Nanobody mutations against a Hymenobacter carrier domain-containing protein

The target is a carrier domain-containing protein from Hymenobacter, possibly just one domain of it: MLPIQQQVYSYLPIRSTFTTKLASSSRFSEDLGMDQTDFFELVIRLENLYHVRIPDIELEQVRTADQLISCLNDQVVGQRWGCSLLMA

The starting nanobody, numbered sequentially along the chain, is: QVQLVESGGGLVQAGGSLRLSCAASGSSSTILVAGWYRQAPGKQRDFLAVINIVGNTDYADSVKGRFTISRDNAKNTAYLQMNSLKVEDTAVYYCAAIIWRSDVGYYWGQGTQVTVSS

Modelled complex:
Amino acid sequence: MLPIQQQVYSYLPIRSTFTTKLASSSRFSEDLGMDQTDFFELVIRLENLYHVRIPDIELEQVRTADQLISCLNDQVVGQRWGCSLLMA
Amino acid sequence: QVQLVESGGGLVQAGGSLRLSCAASGSSSTILVAGWYRQAPGKQRDFLAVINIVGNTDYADSVKGRFTISRDNAKNTAYLQMNSLKVEDTAVYYCAAIIWRSDVGYYWGQGTQVTVSS
């Protein structure tokens, strides 16, 4: 199984609207052109793969690959109350 | 440095077949997602097909049933098998990929010409 960091990127849709740069700070909607359906599909696939559930209130804060990776890591390793975005 | 290189383009008669290849260069690089696109003169670049590292695929309606995307992870290569080619398939074909090497990146190939003659 790929590391979480790589696995998040493997489920991204490729679109002609991507800029020439893709980075962990890229925003799913504004930079990668993902709509709400694209985002929830990405999240559901990752939750199913890792057998975790990210609370909806934490998902509402997620805008970038970095943030999603952080939330997944927190759920998989069970380290903190919610993802780092809510606890920082 | 990571590069994507397309190959397999050329001239083919209508009804024929071609297989395009898209190989990622660079030691320890991994294609996470690969897609194929095409652009005819004076037209926008059109999506054709996409495959991710676990084998999920999707296709544009215009090529379903005629084109098949595949990958060989050991060769770090994606393929587009194009069957039943038509004159309107004439275009420059591009691959694009999300590639991991030490960080994530998004890359385009240089393009390969496909010409379908009647």

Every structure and effect here is predicted, and none rests on a binding measurement.

Ile98Leu + Tyr106Phe is predicted to impair binding severely compared with the starting design, our first reference. In the reference, these CDR3 residues cover a hydrophobic patch on the target: Ile98 lies against Leu12, Ile14 and Leu22, and Tyr106 against Phe18 and Leu22. The mutant cannot be placed reliably, and either mutation could be responsible.

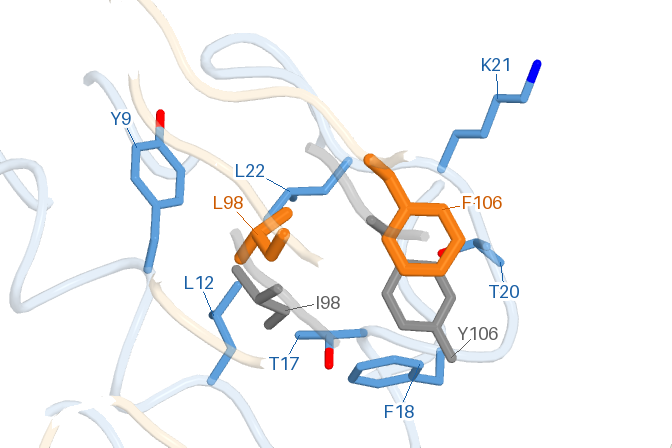
Ile98Leu + Tyr106Phe near target Leu12, Phe18 and Leu22, with old side chains gray, new ones orange and target residues blue. Throughout, dashed lines are the polar contacts of just the one model drawn; the text goes by what most predictions agree on, which may be fewer bonds.

Arg101Ser + Val104Leu, also in CDR3, is computed to be strongly unfavorable. Arg101 has no consistent partner, while Val104 rests against target Tyr9, Leu22 and Ala23. No dependable complex emerges. Leucine may be too long for that space, although the arginine could matter indirectly.

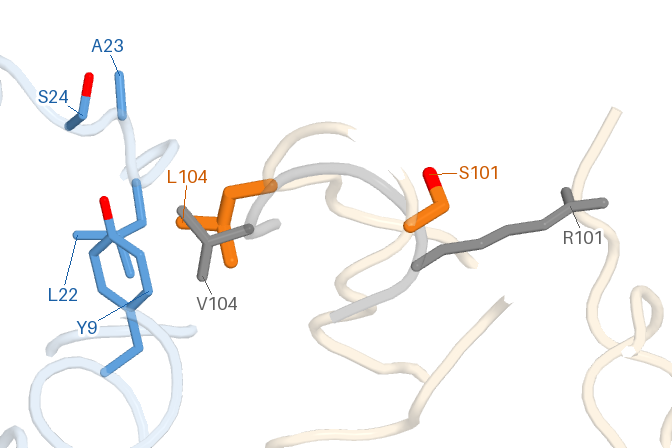
Arg101Ser + Val104Leu with target Tyr9, Leu22 and Ala23.

Ile98Leu alone gives a large predicted loss, again without a credible binding mode, so it is enough to account for the first result. Leucine is about as large and hydrophobic as isoleucine but branches farther from the backbone. The fit among target Leu12, Ile14 and Leu22 therefore seems to depend on shape.

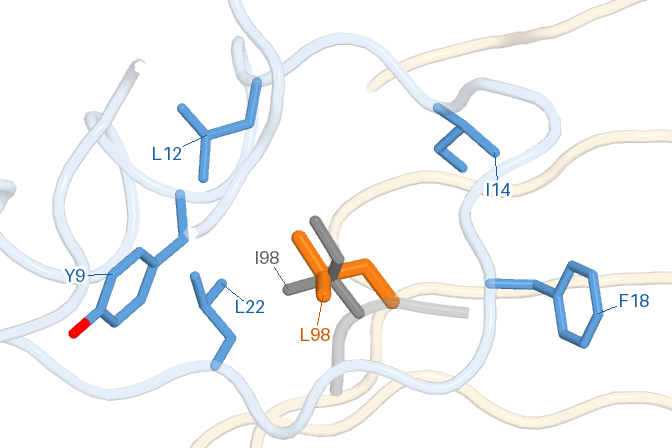
Ile98Leu among target Leu12, Ile14 and Leu22.

With Leu32Tyr + Tyr106His, predicted binding is sharply reduced and the placement becomes uncertain. Leu32 in CDR1 normally meets the target helix at Gln6, Tyr9 and Ser10, where tyrosine may be too bulky. Histidine offers a smaller, more polar ring to target Phe18 and Leu22. The two effects cannot be separated.

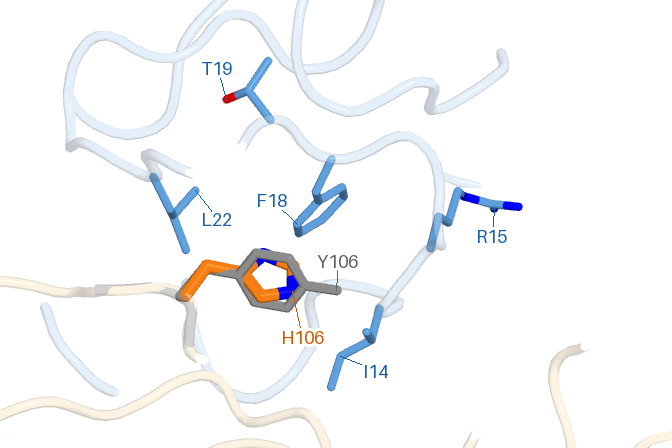
Tyr106His, overlaid on the reference pose, near target Ile14, Phe18 and Leu22.

Val54Asn is predicted to improve binding and becomes the reference. This CDR2 valine only grazes target Gln7 and Tyr11, whereas asparagine hydrogen-bonds to both. Its amide can both donate and accept, which plausibly suits this polar stretch of helix. The binder's Asn56 also gains a hydrogen bond to target Tyr11, and its Tyr106 gains one to the target backbone at Pro13. Binder Ala96 comes into contact with target Ile14 as Val50 leaves it.

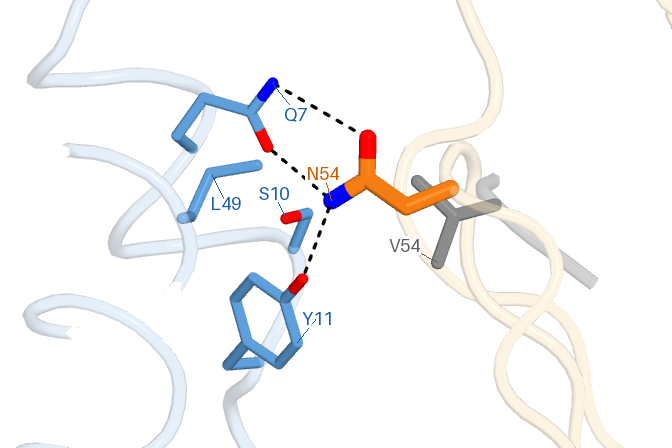
Val54Asn beside target Gln7, Ser10 and Tyr11.

Asn52Pro is computed to be unfavorable. Asn52 in CDR2 hydrogen-bonds to the backbone of target Ser10, but proline has no donor and merely brushes that residue. The binder's Asn54 and Asn56 also lose their bonds to target Tyr11, suggesting that Asn52 helps position its neighbors.

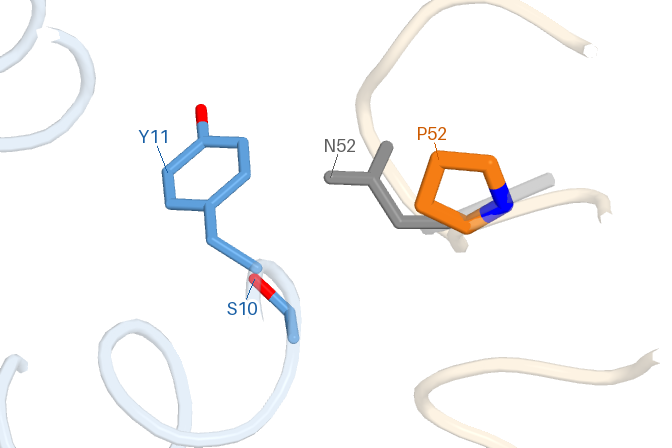
Asn52Pro beside target Ser10 and Tyr11.

Gly105Phe + Tyr106Phe brings a predicted gain, and both mutations are carried forward. Gly105 hardly reaches target Leu22, while Phe105 lies against target Thr20 and Lys21. Phe106 gives up the hydrogen bond to target Pro13, keeps the contacts with Ile14, Phe18 and Leu22, and forms a backbone-to-backbone bond with Thr20.

Nearby, binder Val104 pairs its backbone with target Leu22, binder Asp103 forms a salt bridge with target Lys21, and binder Ile98 reaches target Phe18. Closer pairing of CDR3 with this loop apparently outweighs the contacts that binder Leu32 and Trp100 lose with target Tyr9. Neither mutation can be credited alone.

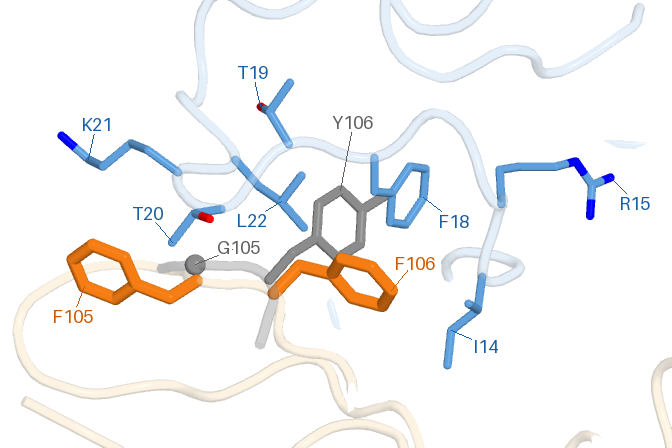
Gly105Phe + Tyr106Phe along target Phe18, Thr20, Lys21 and Leu22.

Ile98Arg is far inferior by the score and yields no trustworthy complex. Ile98 now sits among target Leu12, Ile14, Phe18 and Leu22, whose side chains cannot compensate a buried charge. Since leucine also fares badly, the site probably needs the right shape as well as hydrophobicity.

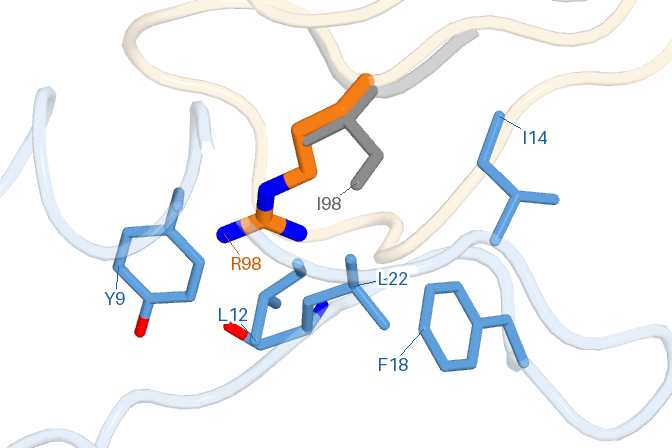
Ile98Arg, overlaid on the reference pose, among target Leu12, Ile14, Phe18 and Leu22.

For Val33Pro + Asp103Met, the predicted loss is large and no pose can be relied on. Val33 in CDR1 contacts target Ser10 and Ile14, and proline could distort the backbone there. Methionine cannot keep Asp103's salt bridge to target Lys21. Either could explain the result.

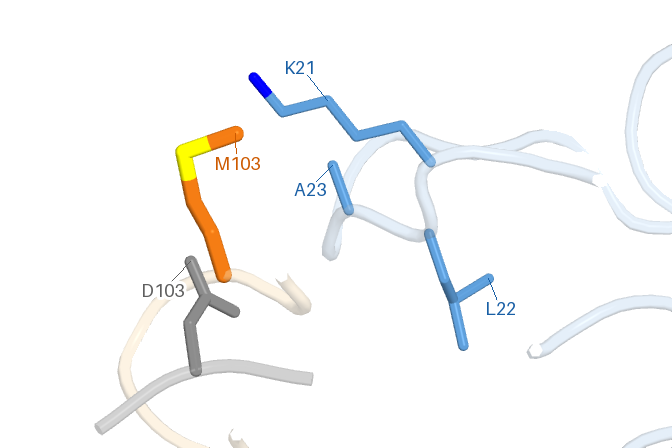
Asp103Met near target Lys21, Leu22 and Ala23.

Leu32Ile is predicted to impair binding greatly. Isoleucine keeps the contacts with target Gln6 and Ser10 and even adds Tyr9, so the local contacts do not explain the drop. The cost may lie in CDR3, where Ile98 leaves target Leu12, Asp103 loses its salt bridge, and Val104 loses its backbone bond to target Leu22.

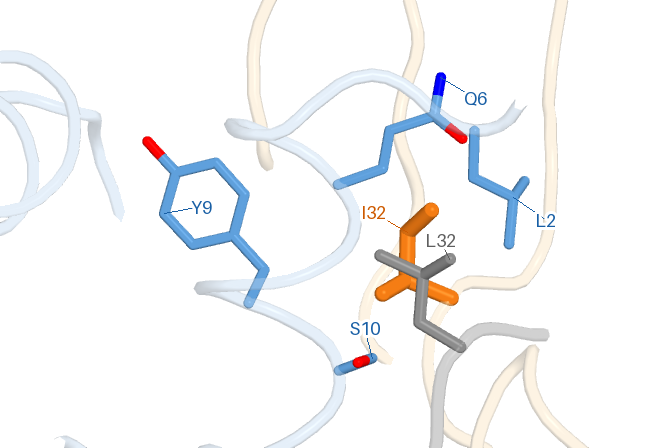
Leu32Ile beside target Gln6, Tyr9 and Ser10.

Asn54Thr + Val104Thr is computed to be highly unfavorable, leaving the binding mode unresolved. Threonine may be too short to reproduce Asn54's hydrogen bonds to target Gln7 and Tyr11. At 104 it keeps valine's shape but brings a hydroxyl up against target Tyr9 and Leu22. Their separate costs are unknown.

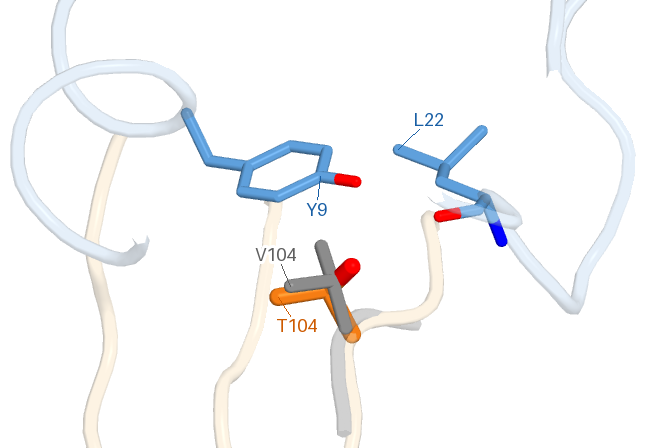
Val104Thr, overlaid on the reference pose, beside target Tyr9 and Leu22.

With Asn56Ile + Val104Ala, predicted binding is improved, and this mutant becomes the reference. Ile56 in CDR2 gives up the hydrogen bond to target Tyr11 and only skims it. Ala104 no longer packs against target Leu22, but retains the backbone bond to it and the contact with Tyr9. Binder Trp100 regains target Tyr9, while binder Ile98 loses target Ile14. A smaller residue at 104 may let CDR3 settle better, though the contacts do not clearly explain the gain or assign it to either mutation.

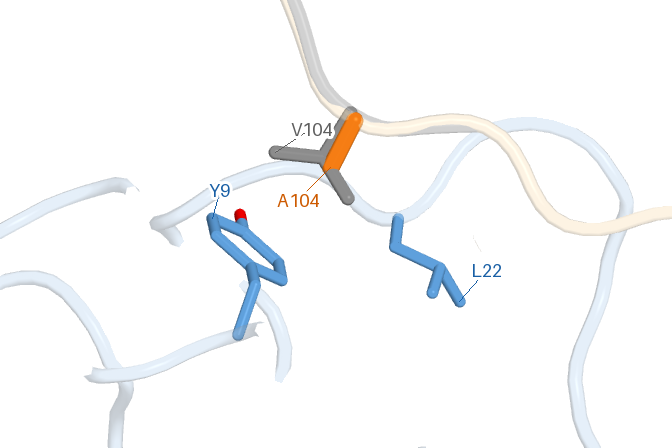
Val104Ala beside target Tyr9 and Leu22.

Trp100Phe causes a large predicted loss. The CDR3 tryptophan spans Gln5, Gln6 and Tyr9 on the target helix, while phenylalanine reaches only Gln6. Binder Ile98 and Tyr107 also lose target Phe18 and Thr20, respectively. The broad indole seems to provide coverage that a single ring cannot.

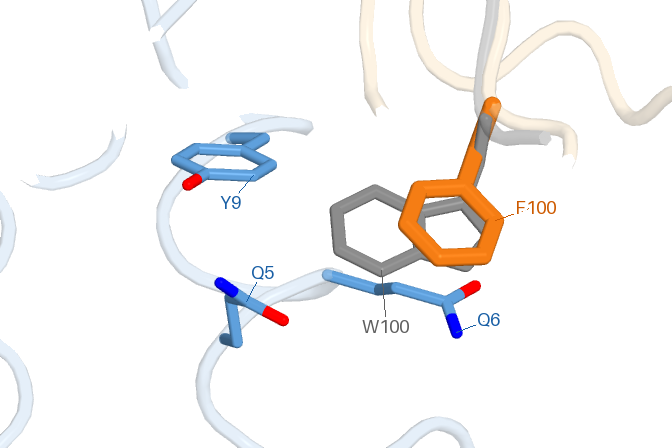
Trp100Phe against target Gln5, Gln6 and Tyr9.

Ala97Ser + Tyr107Ser is inferior by the score. Both alanine and serine at 97 have only marginal contact with target Ile14. At the other end of CDR3, Tyr107 leans on target Thr20 and serine does not. That lost contact is the likelier cause, though Ser97 could contribute.

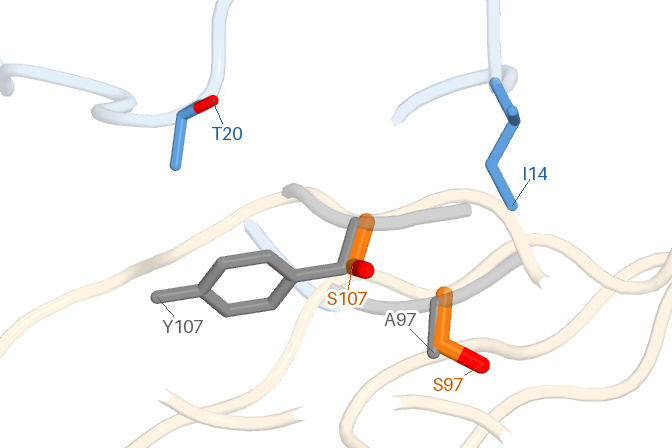
Ala97Ser + Tyr107Ser near target Ile14 and Thr20.

Under Phe106Leu + Tyr107Gly, predicted binding is greatly reduced. Leu106 keeps target Ile14 but loses Phe18, Leu22 and the backbone bond to Thr20, and Gly107 has no lasting contact. Binder Phe105 also comes away from target Thr20 and Lys21. Removing the two rings together appears to undo much of CDR3's hold on the loop.

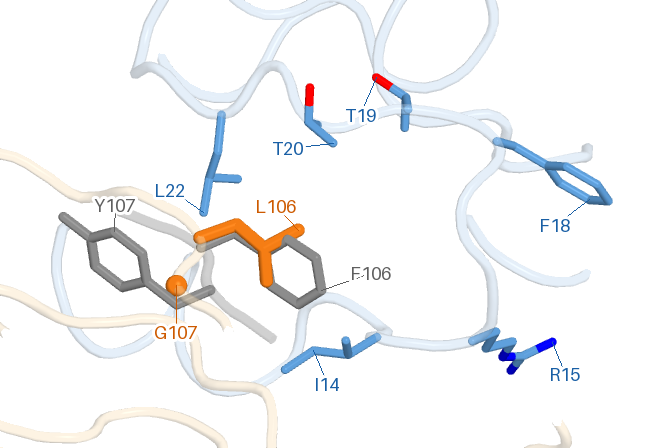
Phe106Leu + Tyr107Gly near target Ile14, Phe18, Thr20 and Leu22.

Asn52Ser is computed to be very unfavorable. Like proline, serine fails to keep the hydrogen bond to the target backbone at Ser10, probably because it is too short. The binder shifts, and although its Asn54 picks up target Ser10, its Ile98 loses target Phe18 and Leu22 and the salt bridge breaks. Asn52 looks like an anchor for the whole pose.

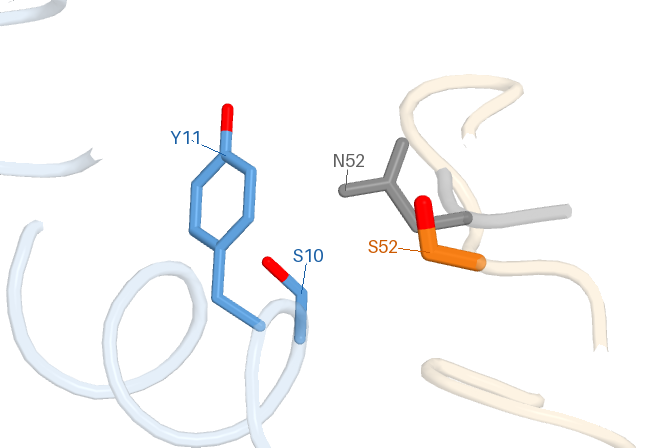
Asn52Ser beside target Ser10 and Tyr11.

Val33Asp is predicted to impair binding substantially. In the current reference, Val33 lies loosely beside target Tyr9, Ser10, Leu12 and Ile14. The mutant shifts so that Asp33 meets target Phe18, and binder Asn54 loses its bonds to target Gln7 and Tyr11. A charge is probably hard to accommodate in valine's largely nonpolar surroundings.

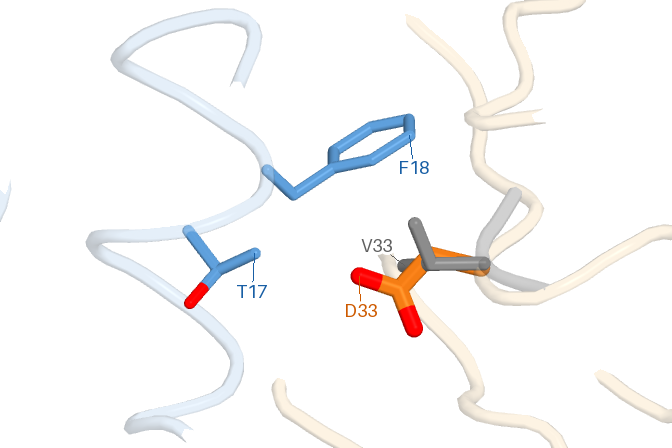
Val33Asp near target Thr17 and Phe18, with the old binder overlaid on the new pose.

Val33Ile + Tyr107Gln gives a predicted loss. The binder adopts a different pose, with Ile33 against target Thr17 and Phe18, while Gln107 does not keep tyrosine's contact with target Thr20. Position 33 may have little spare room, but the change at 107 prevents a firm conclusion.

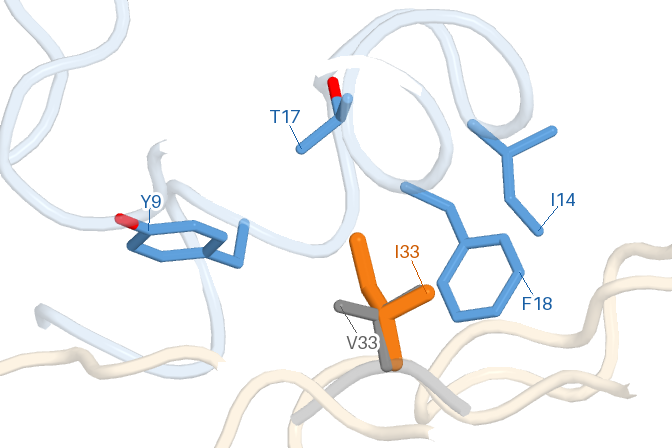
Val33Ile near target Ile14, Thr17 and Phe18, with the old binder overlaid on the new pose.

The best design overall carries Val54Asn + Asn56Ile + Val104Ala + Gly105Phe + Tyr106Phe. It is predicted to bind far better than the start, and its interface is modelled with confidence.

Its sequence is: QVQLVESGGGLVQAGGSLRLSCAASGSSSTILVAGWYRQAPGKQRDFLAVININGITDYADSVKGRFTISRDNAKNTAYLQMNSLKVEDTAVYYCAAIIWRSDAFFYWGQGTQVTVSS

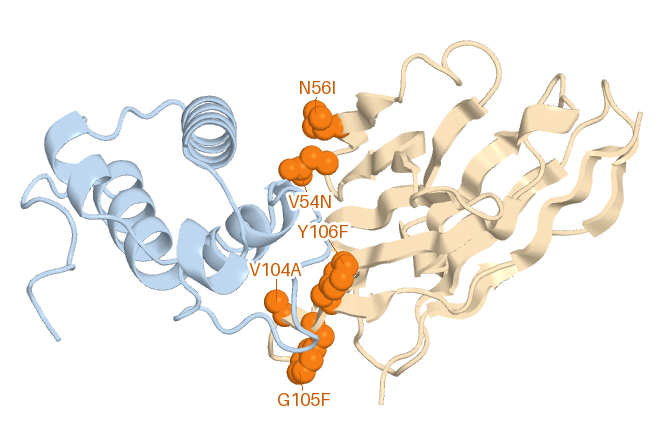
The final complex, with the target pale blue, the binder pale orange and the side chains that differ from the start as orange spheres.

The predictions favor a binder that holds both the target's helix and the loop after it. Along the helix, they favor binder Trp100 across target Gln5, Gln6 and Tyr9, and binder Leu32 against target Gln6 and Ser10. The polar contacts there come from two binder asparagines, Asn52 bonding to the target backbone at Ser10 and Asn54 to target Gln7 and Tyr11.

On the loop, they favor binder Ile98 and Phe106 over the hydrophobic patch of target Leu12, Ile14, Phe18 and Leu22. Binder positions 104 and 106 pair with the target backbone, and binder Asp103 offers a negative charge to target Lys21. Aromatic rings at binder 105 and 107 cover target Thr20, and a small residue suits 104, although these preferences come only from paired mutations.

The predictions argue against a charge at binder positions 33 or 98, a smaller ring at 100, and loss of the backbone-binding amide at 52. They also disfavor exchanging leucine and isoleucine at 32 or 98, where even these conservative swaps are computed to be very costly.